The target is a bacterial ribonuclease related to colicin E5, and the sequence used here may be just one domain of the protein. The binder is a nanobody, and its site spans several of the target's strands, the loops near the C-terminus and part of a helix.

Target sequence: MGGVTKRVTTQFEKKIEKQMGKRGWDKDSVNSTIESPHKTVSTRDTRWNSDGTRRDEPATAYIREDGHYVVRNDNDGTIVQISNLNKADWRSPFE

Starting nanobody: DVQLVESGGGLVQPGGSLRLSCAASESISSDYSIAWYRQGPGEQRELVAVILDERLLAYADSVKGRFTISRDNAKNMVYLLMSNLRPEDTAVYYCNRGSKNPWGQGTQVTVSS

A model of the two together, with the target as the first chain:
């Protein structure tokens, strides 16, 4: 049955790993959001590299029905941003 | 709550450029995303560009390659640099933390020959 789709393995930027628990995420909830998003928005990963150059790589915001999101670099699967599930007055720019 | 005030709109010819400014009443935390929206005549408000933090940007397909969002945290400012403007970019432009927050007055951009 069906084709085989290659996917990059999800991994976490060090800053994001440190933030996950404080922001109410764990690896399972991140993976669930990526696997079954309410919607997605294309974005750009413009993080600075250690050599002083700036990335400009495709990334995707995976957005839940409640507007919370994770952002993954499309090329290498790195989670580069998560929203704060624990912020009571949080507002989504994606609605 | 952080208050946001839009400015920089005006009348411009097609192909022209404008820089919109979004002034924040206090320091903008890296935990907040700031977005630009616009509403054209008879249209619903639509997302134009968002800066999720200093390193993550997204754009509506209709403005990709022409508009640039940026943030200056030292000045509590977010900017939208609009280039190669077209008549269909005519709208009131708003900045906001999210679409459920109260909207400001906006700033009118009119692109007309």
């Amino acid at each position: 049955m069906g084709g085989v789709t290659k996917r990059v393995t999800t991994q976490f930027e060090k800053k994001i790993e440190k933030q996950m628990g404080k922001r109410g995420w764990d690896k399972d909830s991140v993976n669930s959001t990526i696997e079954s998003p309410h919607k997605t928005v294309s974005t750009r990963d413009t993080r600075w590299n250690s050599d002083g150059t700036r990335r400009d790589e495709p990334a995707t915001a995976y957005i839940r029905e409640d507007g919370h999101y994770v952002v993954r670099n499309d090329n290498d699967g790195t989670i580069v941003q998560i929203s704060n599930l624990n912020k009571a007055d949080w507002r989504s720019p994606f609605e | 709550d952080v208050q946001l005030v839009e400015s920089g709109g005006g009348l411009v010819q097609p192909g022209g450029s404008l820089r919109l400014s979004c002034a924040a009443s206090e320091s903008i935390s890296s935990d907040y995303s700031i977005a630009w929206y616009r509403q054209g005549p008879g249209e619903q408000r639509e997302l134009v560009a968002v800066i999720l933090d200093e390193r993550l940007l997204a754009y509506a397909d209709s403005v990709k390659g022409r508009f640039t969002i940026s943030r200056d945290n030292a000045k509590n400012m977010v900017y939208l640099l609009m280039s190669n403007l077209r008549p269909e970019d005519t709208a009131v432009y708003y900045c906001n933390r999210g679409s459920k927050n109260p909207w400001g007055q906006g700033t009118q951009v009119t692109v007309s020959s």

Residues are numbered sequentially along each chain, without an antibody numbering scheme. The structures and binding effects described here may be plausible, but all are computed and none is measured.

At the start, the nanobody's CDR2 loop supplies most of the contacts, with L52 against target Y69 and F94, and L56 against target V71, V80 and Q81. Each variant is made from the running best and compared with it. Replacements always refer to the nanobody.

What happens with Y32D in CDR1 and L56I in CDR2?

The pair is predicted to be very helpful. Y32 rested against target K87, whereas aspartate forms a salt bridge with it, pairing opposite charges. I56 stays on the hydrophobic target residues V71 and V80 and trades contact with Q81 for D45, while the nanobody's L57 now reaches target T46. Charge pairing and a closer fit are both plausible reasons. The variant becomes the running best.

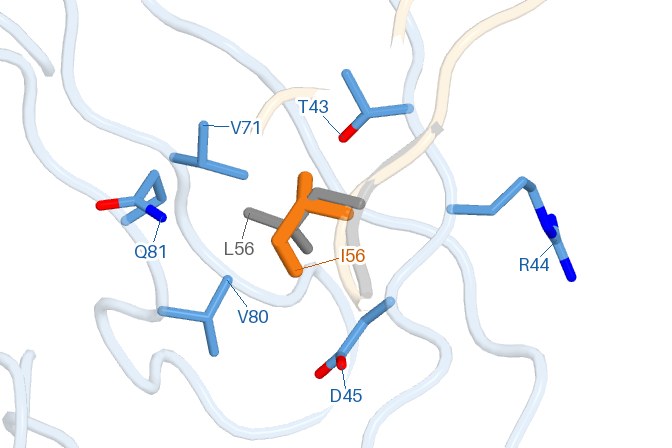
L56I near target D45, V71, V80 and Q81, with the old side chain in gray, the new one in orange and target residues in blue. Each close-up shows one of several predicted models, with close polar atoms joined by dashes; only those that persist from model to model count as bonds in the text.

How does the design respond to L52K in CDR2 and N96E in CDR3?

This combination is predicted to be very harmful, and no reliable binding pose emerges. L52 lay against the aromatic rings of target Y69 and F94, and N96 hydrogen-bonded to target R91. A charged lysine may suit that aromatic surface poorly, but without a pose neither replacement can be singled out. Both are dropped.

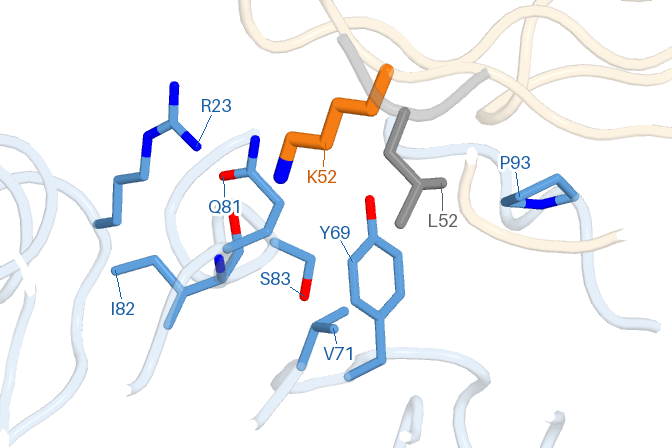
L52K laid onto the earlier design's pose, near target Y69, V71, Q81 and P93.

What about S33T in CDR1 together with L57Y in CDR2?

The predicted effect is strongly harmful. T33 sits against target P93, which serine only grazed. Y57 keeps leucine's backbone hydrogen bond to target R44 and its contact with T46, and adds a hydrogen bond to target R54. These apparent gains do not explain the result, and the running best stands.

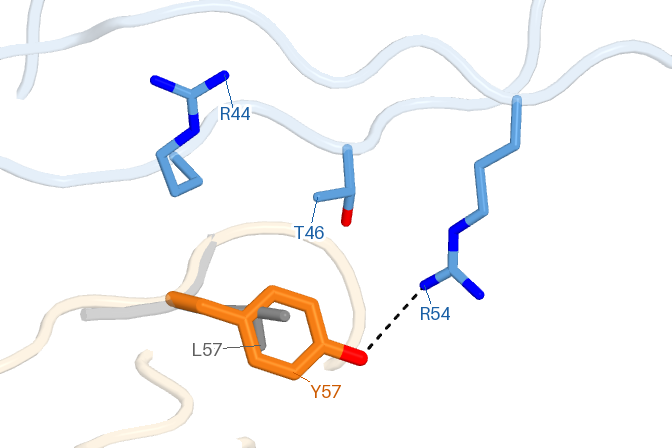
L57Y beside target R44, T46 and R54.

What comes of L52Y, D53Y and R55W in CDR2, plus G98E in CDR3?

Together they are predicted to be very harmful, leaving no trustworthy pose. The variant removes the leucine beside target Y69 and F94, the aspartate that bonded to target K15 and Q81, and the arginine paired with target E13. G98 had only brushed target R91. So many large rings may crowd CDR2, though that is an inference. None is kept.

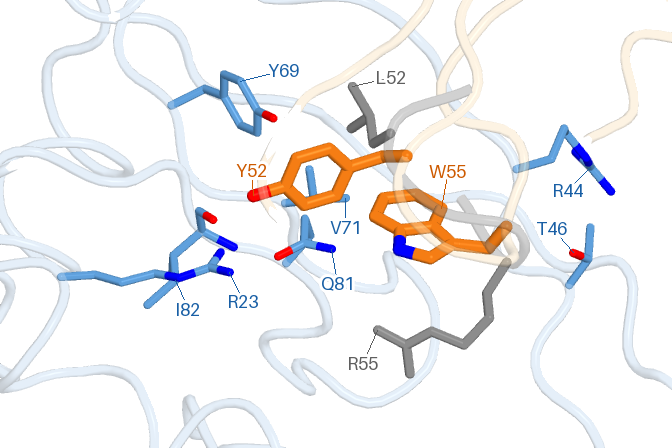
R55W and L52Y laid onto the earlier design's pose, near target R44, T46, Y69 and Q81.

How do R55D in CDR2 and K100R in CDR3 fare?

They are predicted to be helpful. R55 had a salt bridge to target E13 but also sat near the like charges of target K15 and R47. Aspartate gives up that bridge and a hydrogen bond to the backbone of target V80, but keeps the backbone bonds to T46 and contact with R47, probably with less repulsion. Where K100 only skimmed target R91, R100 lies against target D89 and bonds to it backbone to backbone. Either replacement could be responsible, and both enter the running best.

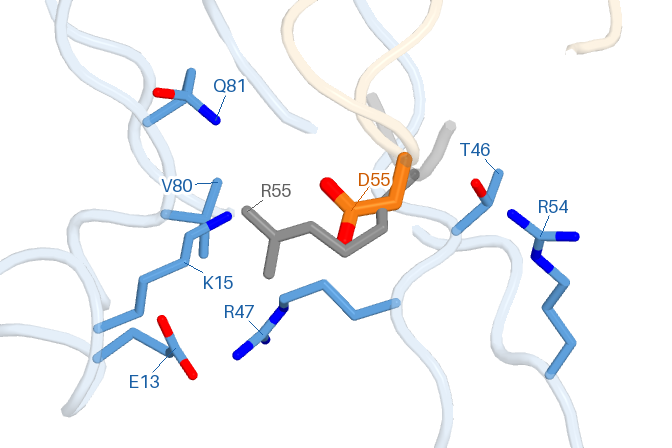
R55D among target E13, K15, T46 and R47.

What follows from D31L in CDR1 and L57P in CDR2?

A very harmful effect is predicted. In the running best, D31 hydrogen-bonds to target N84 and forms a salt bridge with K87, while leucine makes no lasting contact. Proline has no backbone NH to donate, and position 57 exchanges its bond with target R44 for one with T43. The nanobody's D55 also loses its backbone-to-backbone bond with target T46. New framework contacts with target P93 and F94 apparently do not compensate, and the variant is set aside.

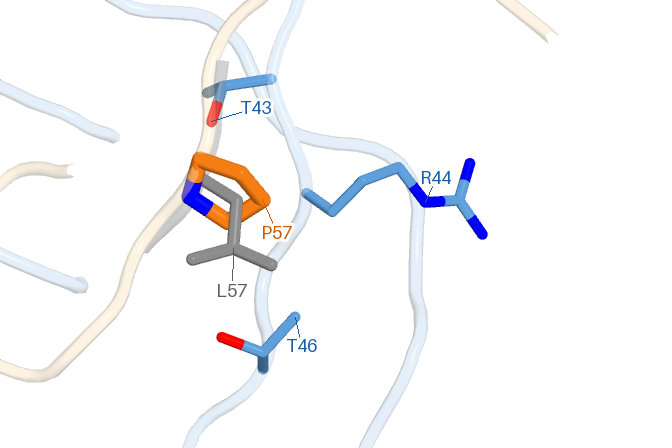
L57P alongside target T43, R44 and T46.

What if CDR2 takes L52Y, I56L and L57I, and CDR3 takes N96I?

The set is predicted to be severely harmful, with no dependable pose. It alters the residues lying against target Y69 and F94, V71 and V80, and T46, along with one at the fringe of target R91. The CDR2 side chains remain largely hydrophobic, so shape may matter here as well as polarity, though the cause cannot be located. The running best is unchanged.

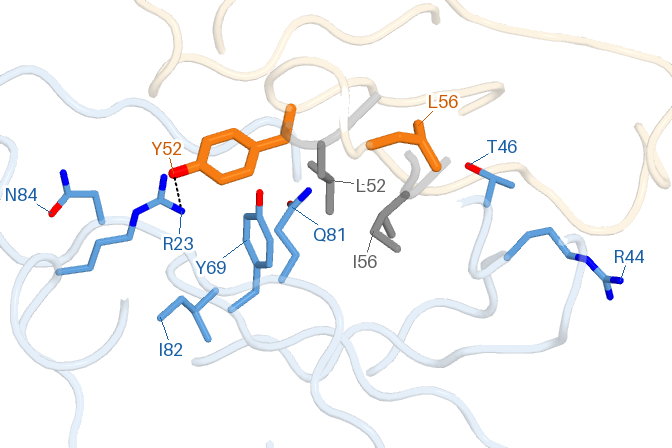
I56L and L52Y near target R44, T46, Y69 and Q81.

What is the effect of D31Q in CDR1 with N101W in CDR3?

This pair is predicted to be harmless, leaving the design about level. Neutral glutamine keeps the hydrogen bond to target N84 but loses the salt bridge to K87. N101 had little contact with target R91, and tryptophan finds no stable partner, while the nanobody's framework residue L47 gains contact with target F94. The bridge from position 31 therefore seems dispensable in this setting. With no gain, the variant is not adopted.

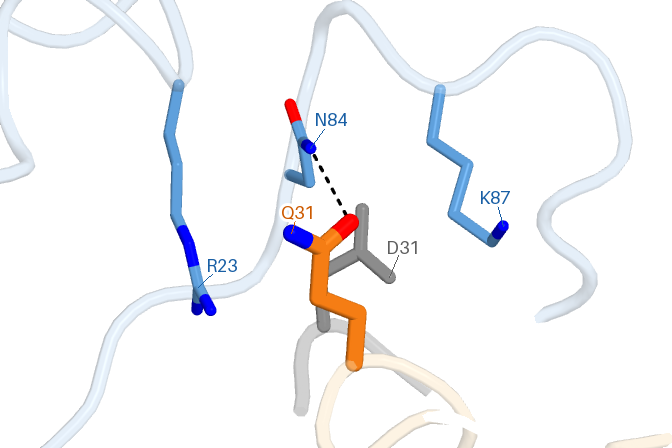
D31Q near target R23, N84 and K87.

And D31Q in CDR1, combined with D55S in CDR2 and G98Y and S99W in CDR3?

Here the prediction is strongly harmful, and the pose is too uncertain to read. D31Q was just tolerated in another pairing, so suspicion falls more on the rest. D55 lay against target T46 and R47, G98 made a backbone hydrogen bond with target R91, and S99 was at the edge of the same loop. Bulky rings in place of small CDR3 residues could obstruct that approach. All are discarded.

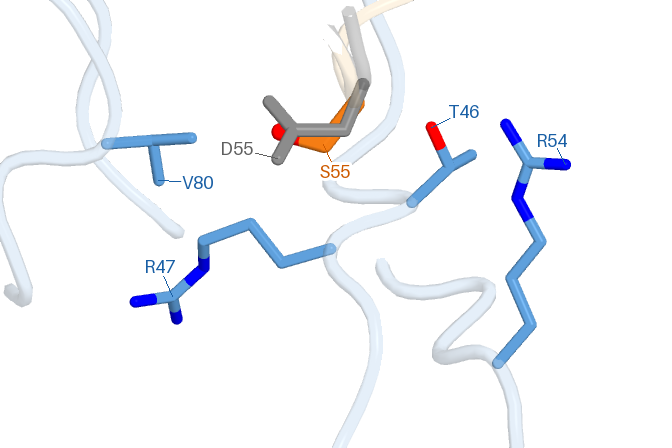
D55S near target T46, R47, R54 and V80.

What do the adjacent CDR2 replacements L57P and A58I do?

The two are predicted to be helpful. Alanine scarcely reached target V41 and F94, whereas the larger isoleucine settles against both hydrophobic side chains. P57 again bonds to target T43 in place of R44, and the framework again meets target P93 and F94. The nanobody's L52 loses touch with target F94, and its D53 gains a backbone bond to target Y69 while losing a bond to Q81. Since L57P also appeared in a harmful pair, filling the space at 58 is an attractive explanation, though untested alone. This is the new running best.

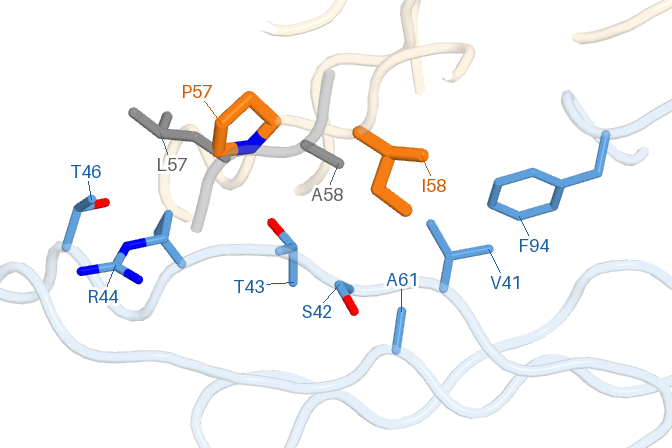
A58I and L57P beside target V41, T43, R44 and F94.

How does the complex take D53R and I56R in CDR2, with R97V and R100I in CDR3?

The variant is predicted to be very harmful, and it binds in a different modelled pose. D53 had a salt bridge to target R23, which arginine cannot make. R56 leaves the patch around target V71 and V80 for the backbone of target S50. V97 loses arginine's faint contact with target D89 and R91, and I100, unable to keep the salt bridge to D89, ends up on target V71, P93 and F94. Losing charge pairs and a hydrophobic anchor together probably undoes the original arrangement. Nothing is carried forward.

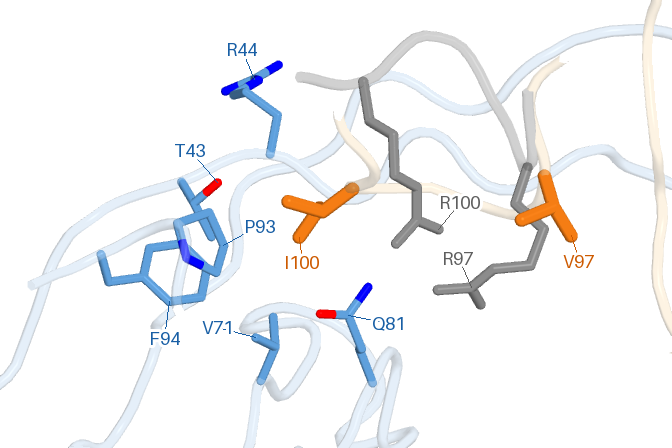
R100I and R97V, with the old binder laid onto the new pose, near target V71, Q81, P93 and F94.

What results from E54R and D55G, both in CDR2?

They are predicted to be highly harmful. The nanobody's E54 formed a salt bridge with target K15, and arginine puts a like charge there instead, though it still touches target Q81. G55 loses aspartate's slight contact with target T46, and I56 slips off target V80. Repulsion is a plausible cause, perhaps joined by a floppier loop. The running best stays.

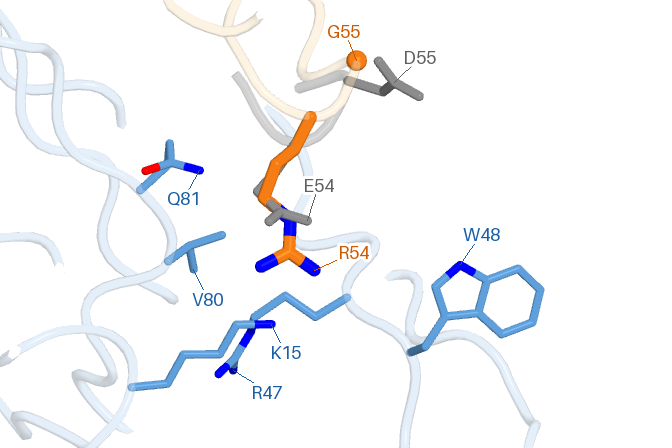
E54R and D55G near target K15, R47, V80 and Q81.

What about D31L and I34L in CDR1, E54G in CDR2 and S99P in CDR3?

This group is predicted to be helpful. P99 lies against target P93 and E95, replacing serine's hydrogen bonds to S92 and E95. L31 gives up target N84 and K87, G54 gives up the bridge to target K15, and position 34 has no stable target contact before or after. CDR1 finds other partners: the backbone of S30 bonds to target K87, and D32 leaves K87 to hydrogen-bond with target Y69. These new contacts, or stiffening by proline, may outweigh the lost salt bridges, but the credit cannot be divided. All four join the running best.

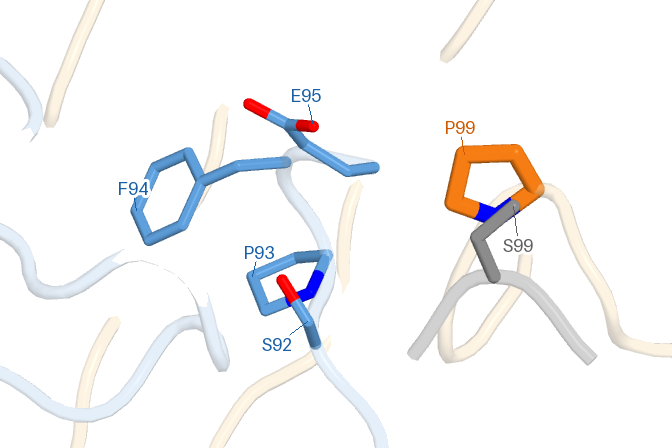
S99P beside target S92, P93, F94 and E95.

Where do L52F, G54K and P57L in CDR2, with G98T in CDR3, lead?

The outcome is predicted to be very harmful, without a credible pose. Previously L52 touched target Y69, P57 bonded to target T43, and the glycines sat just within reach of target Q81 and of S92 and P93. Lysine at 54 might be repelled by target K15, as arginine appeared to be, and the larger side chains may not fit. The variant is dropped.

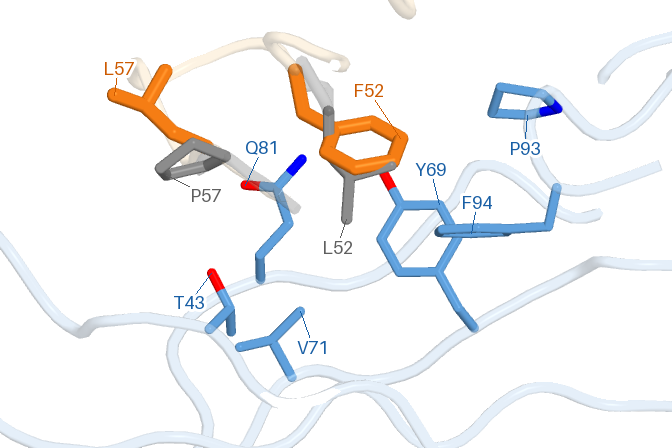
L52F and P57L near target T43, Y69, V71 and F94.

How does the design do with S30Q in CDR1, P57L and I58W in CDR2, and P99N in CDR3?

A large harmful effect is predicted. L57 recovers its contacts with target R44 and T46, and W58 covers target V41, T43 and F94. However, Q30 loses the backbone bond to target K87, N99 makes only glancing contact where proline met target P93 and E95, and D32 leaves target Y69. Tryptophan's bulk may displace the other loops, although the replacements in those loops could equally be responsible. The running best holds.

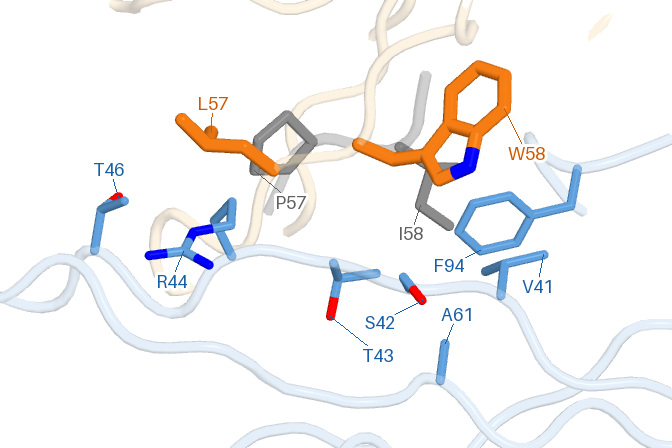
I58W and P57L beside target V41, T43, R44, T46 and F94.

What happens when D32G in CDR1 accompanies L52E in CDR2?

This pairing is predicted to be very harmful. Glycine loses aspartate's hydrogen bond to target Y69 and its close contact with W90. E52 stays against Y69 and hydrogen-bonds to both residues, but its neighbour D53 loses the salt bridge to target R23 and the backbone bonds to Y69 and Q81. The nanobody's D55 picks up target R23 instead. The new bonds may not repay the cost of burying a charge and disturbing D53. Neither replacement is kept.

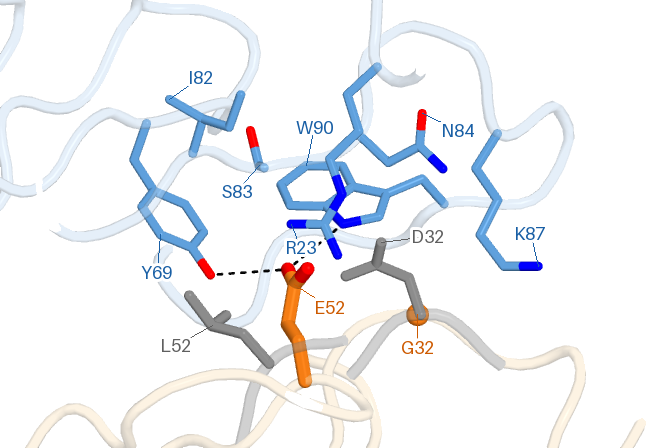
L52E and D32G, with the old binder laid onto the new pose, near target R23, Y69, K87 and W90.

What do L52S and D53T do in CDR2?

They are predicted to be harmful, and the pose shifts. Serine hardly reaches target Y69, and neutral threonine loses the salt bridge to target R23 along with the backbone bonds to Y69 and Q81. The nanobody's D32 also moves off target Y69, toward K87 and W90. These small polar residues seem unable to hold the loop in its former place, and the variant is set aside.

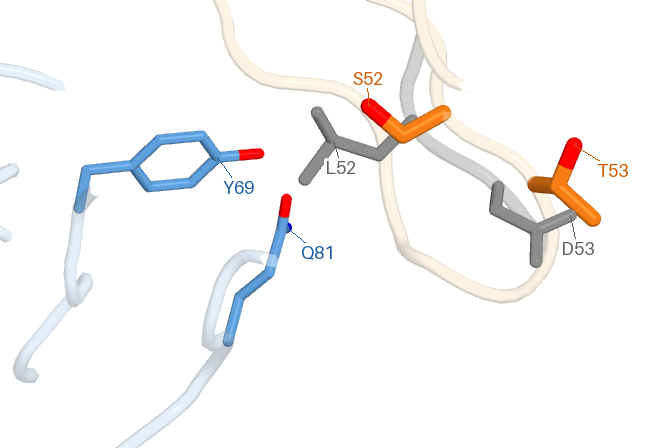
D53T and L52S, with the old binder laid onto the new pose, near target Y69 and Q81.

How do G54Y in CDR2 and P99H in CDR3 turn out?

The prediction is that they are very harmful. Y54 makes fuller contact with target Q81 than glycine did, but neighbouring D53 loses its backbone bonds to target Y69 and Q81. H99 keeps contact with target E95 and loses P93. Glycine may permit a backbone shape that tyrosine disfavors, or the loss of proline may matter more. The running best is retained.

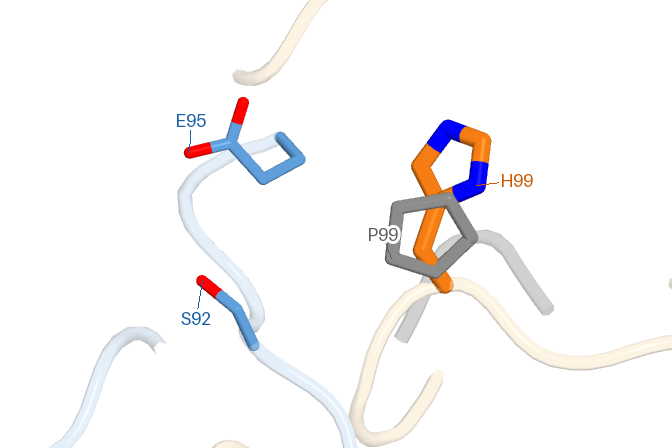
P99H, with the old binder laid onto the new pose, beside target S92 and E95.

The best design overall carries D31L, Y32D, I34L, E54G, R55D, L56I, L57P, A58I, S99P and K100R. It is predicted to be far better than the starting nanobody, and its interface is modelled with confidence.

Final nanobody: DVQLVESGGGLVQPGGSLRLSCAASESISSLDSLAWYRQGPGEQRELVAVILDGDIPIYADSVKGRFTISRDNAKNMVYLLMSNLRPEDTAVYYCNRGPRNPWGQGTQVTVSS

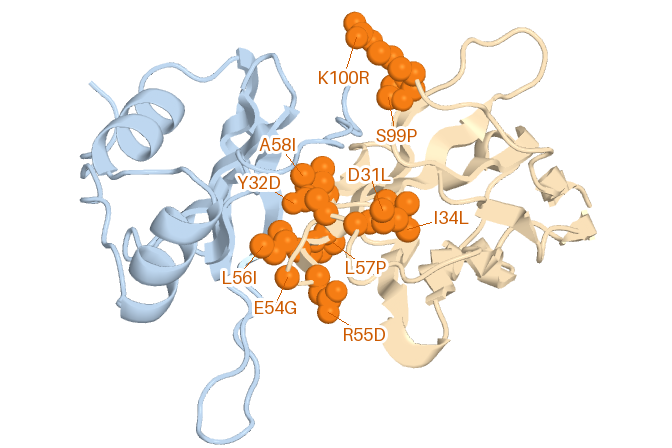
The whole final complex, with the target in pale blue, the binder in pale orange and the side chains that differ from the start as orange spheres.

What does this target want from a binder?

The predictions favor a core of medium-sized hydrophobic side chains in CDR2: V50 against target P93 and F94, L52 against Y69, I56 against T43, V71 and Q81, and I58 against V41 and F94. Between them, P57 makes a backbone bond to target T43. Around this core they favor aspartate at 53 for target R23, aspartate at 32 for target Y69 and W90, and a small residue at 54. In CDR3, P99 rests on target P93 and E95, R97 pairs with target D89, and N101 hydrogen-bonds to target R91. The framework contributes too, with Y37 bonding to the backbone of target P93 and D1 pairing with target R91.

The predictions disfavor positive charge at nanobody positions 53 to 55, near target K15, R23 and R47, and large aromatic additions to CDR2. Every variant that replaces L52 or D53 is predicted to be harmful. Replacements always came in groups, so these preferences are inferences, and context matters: D31L and L57P are predicted to be harmful as a pair, yet both are in the best design.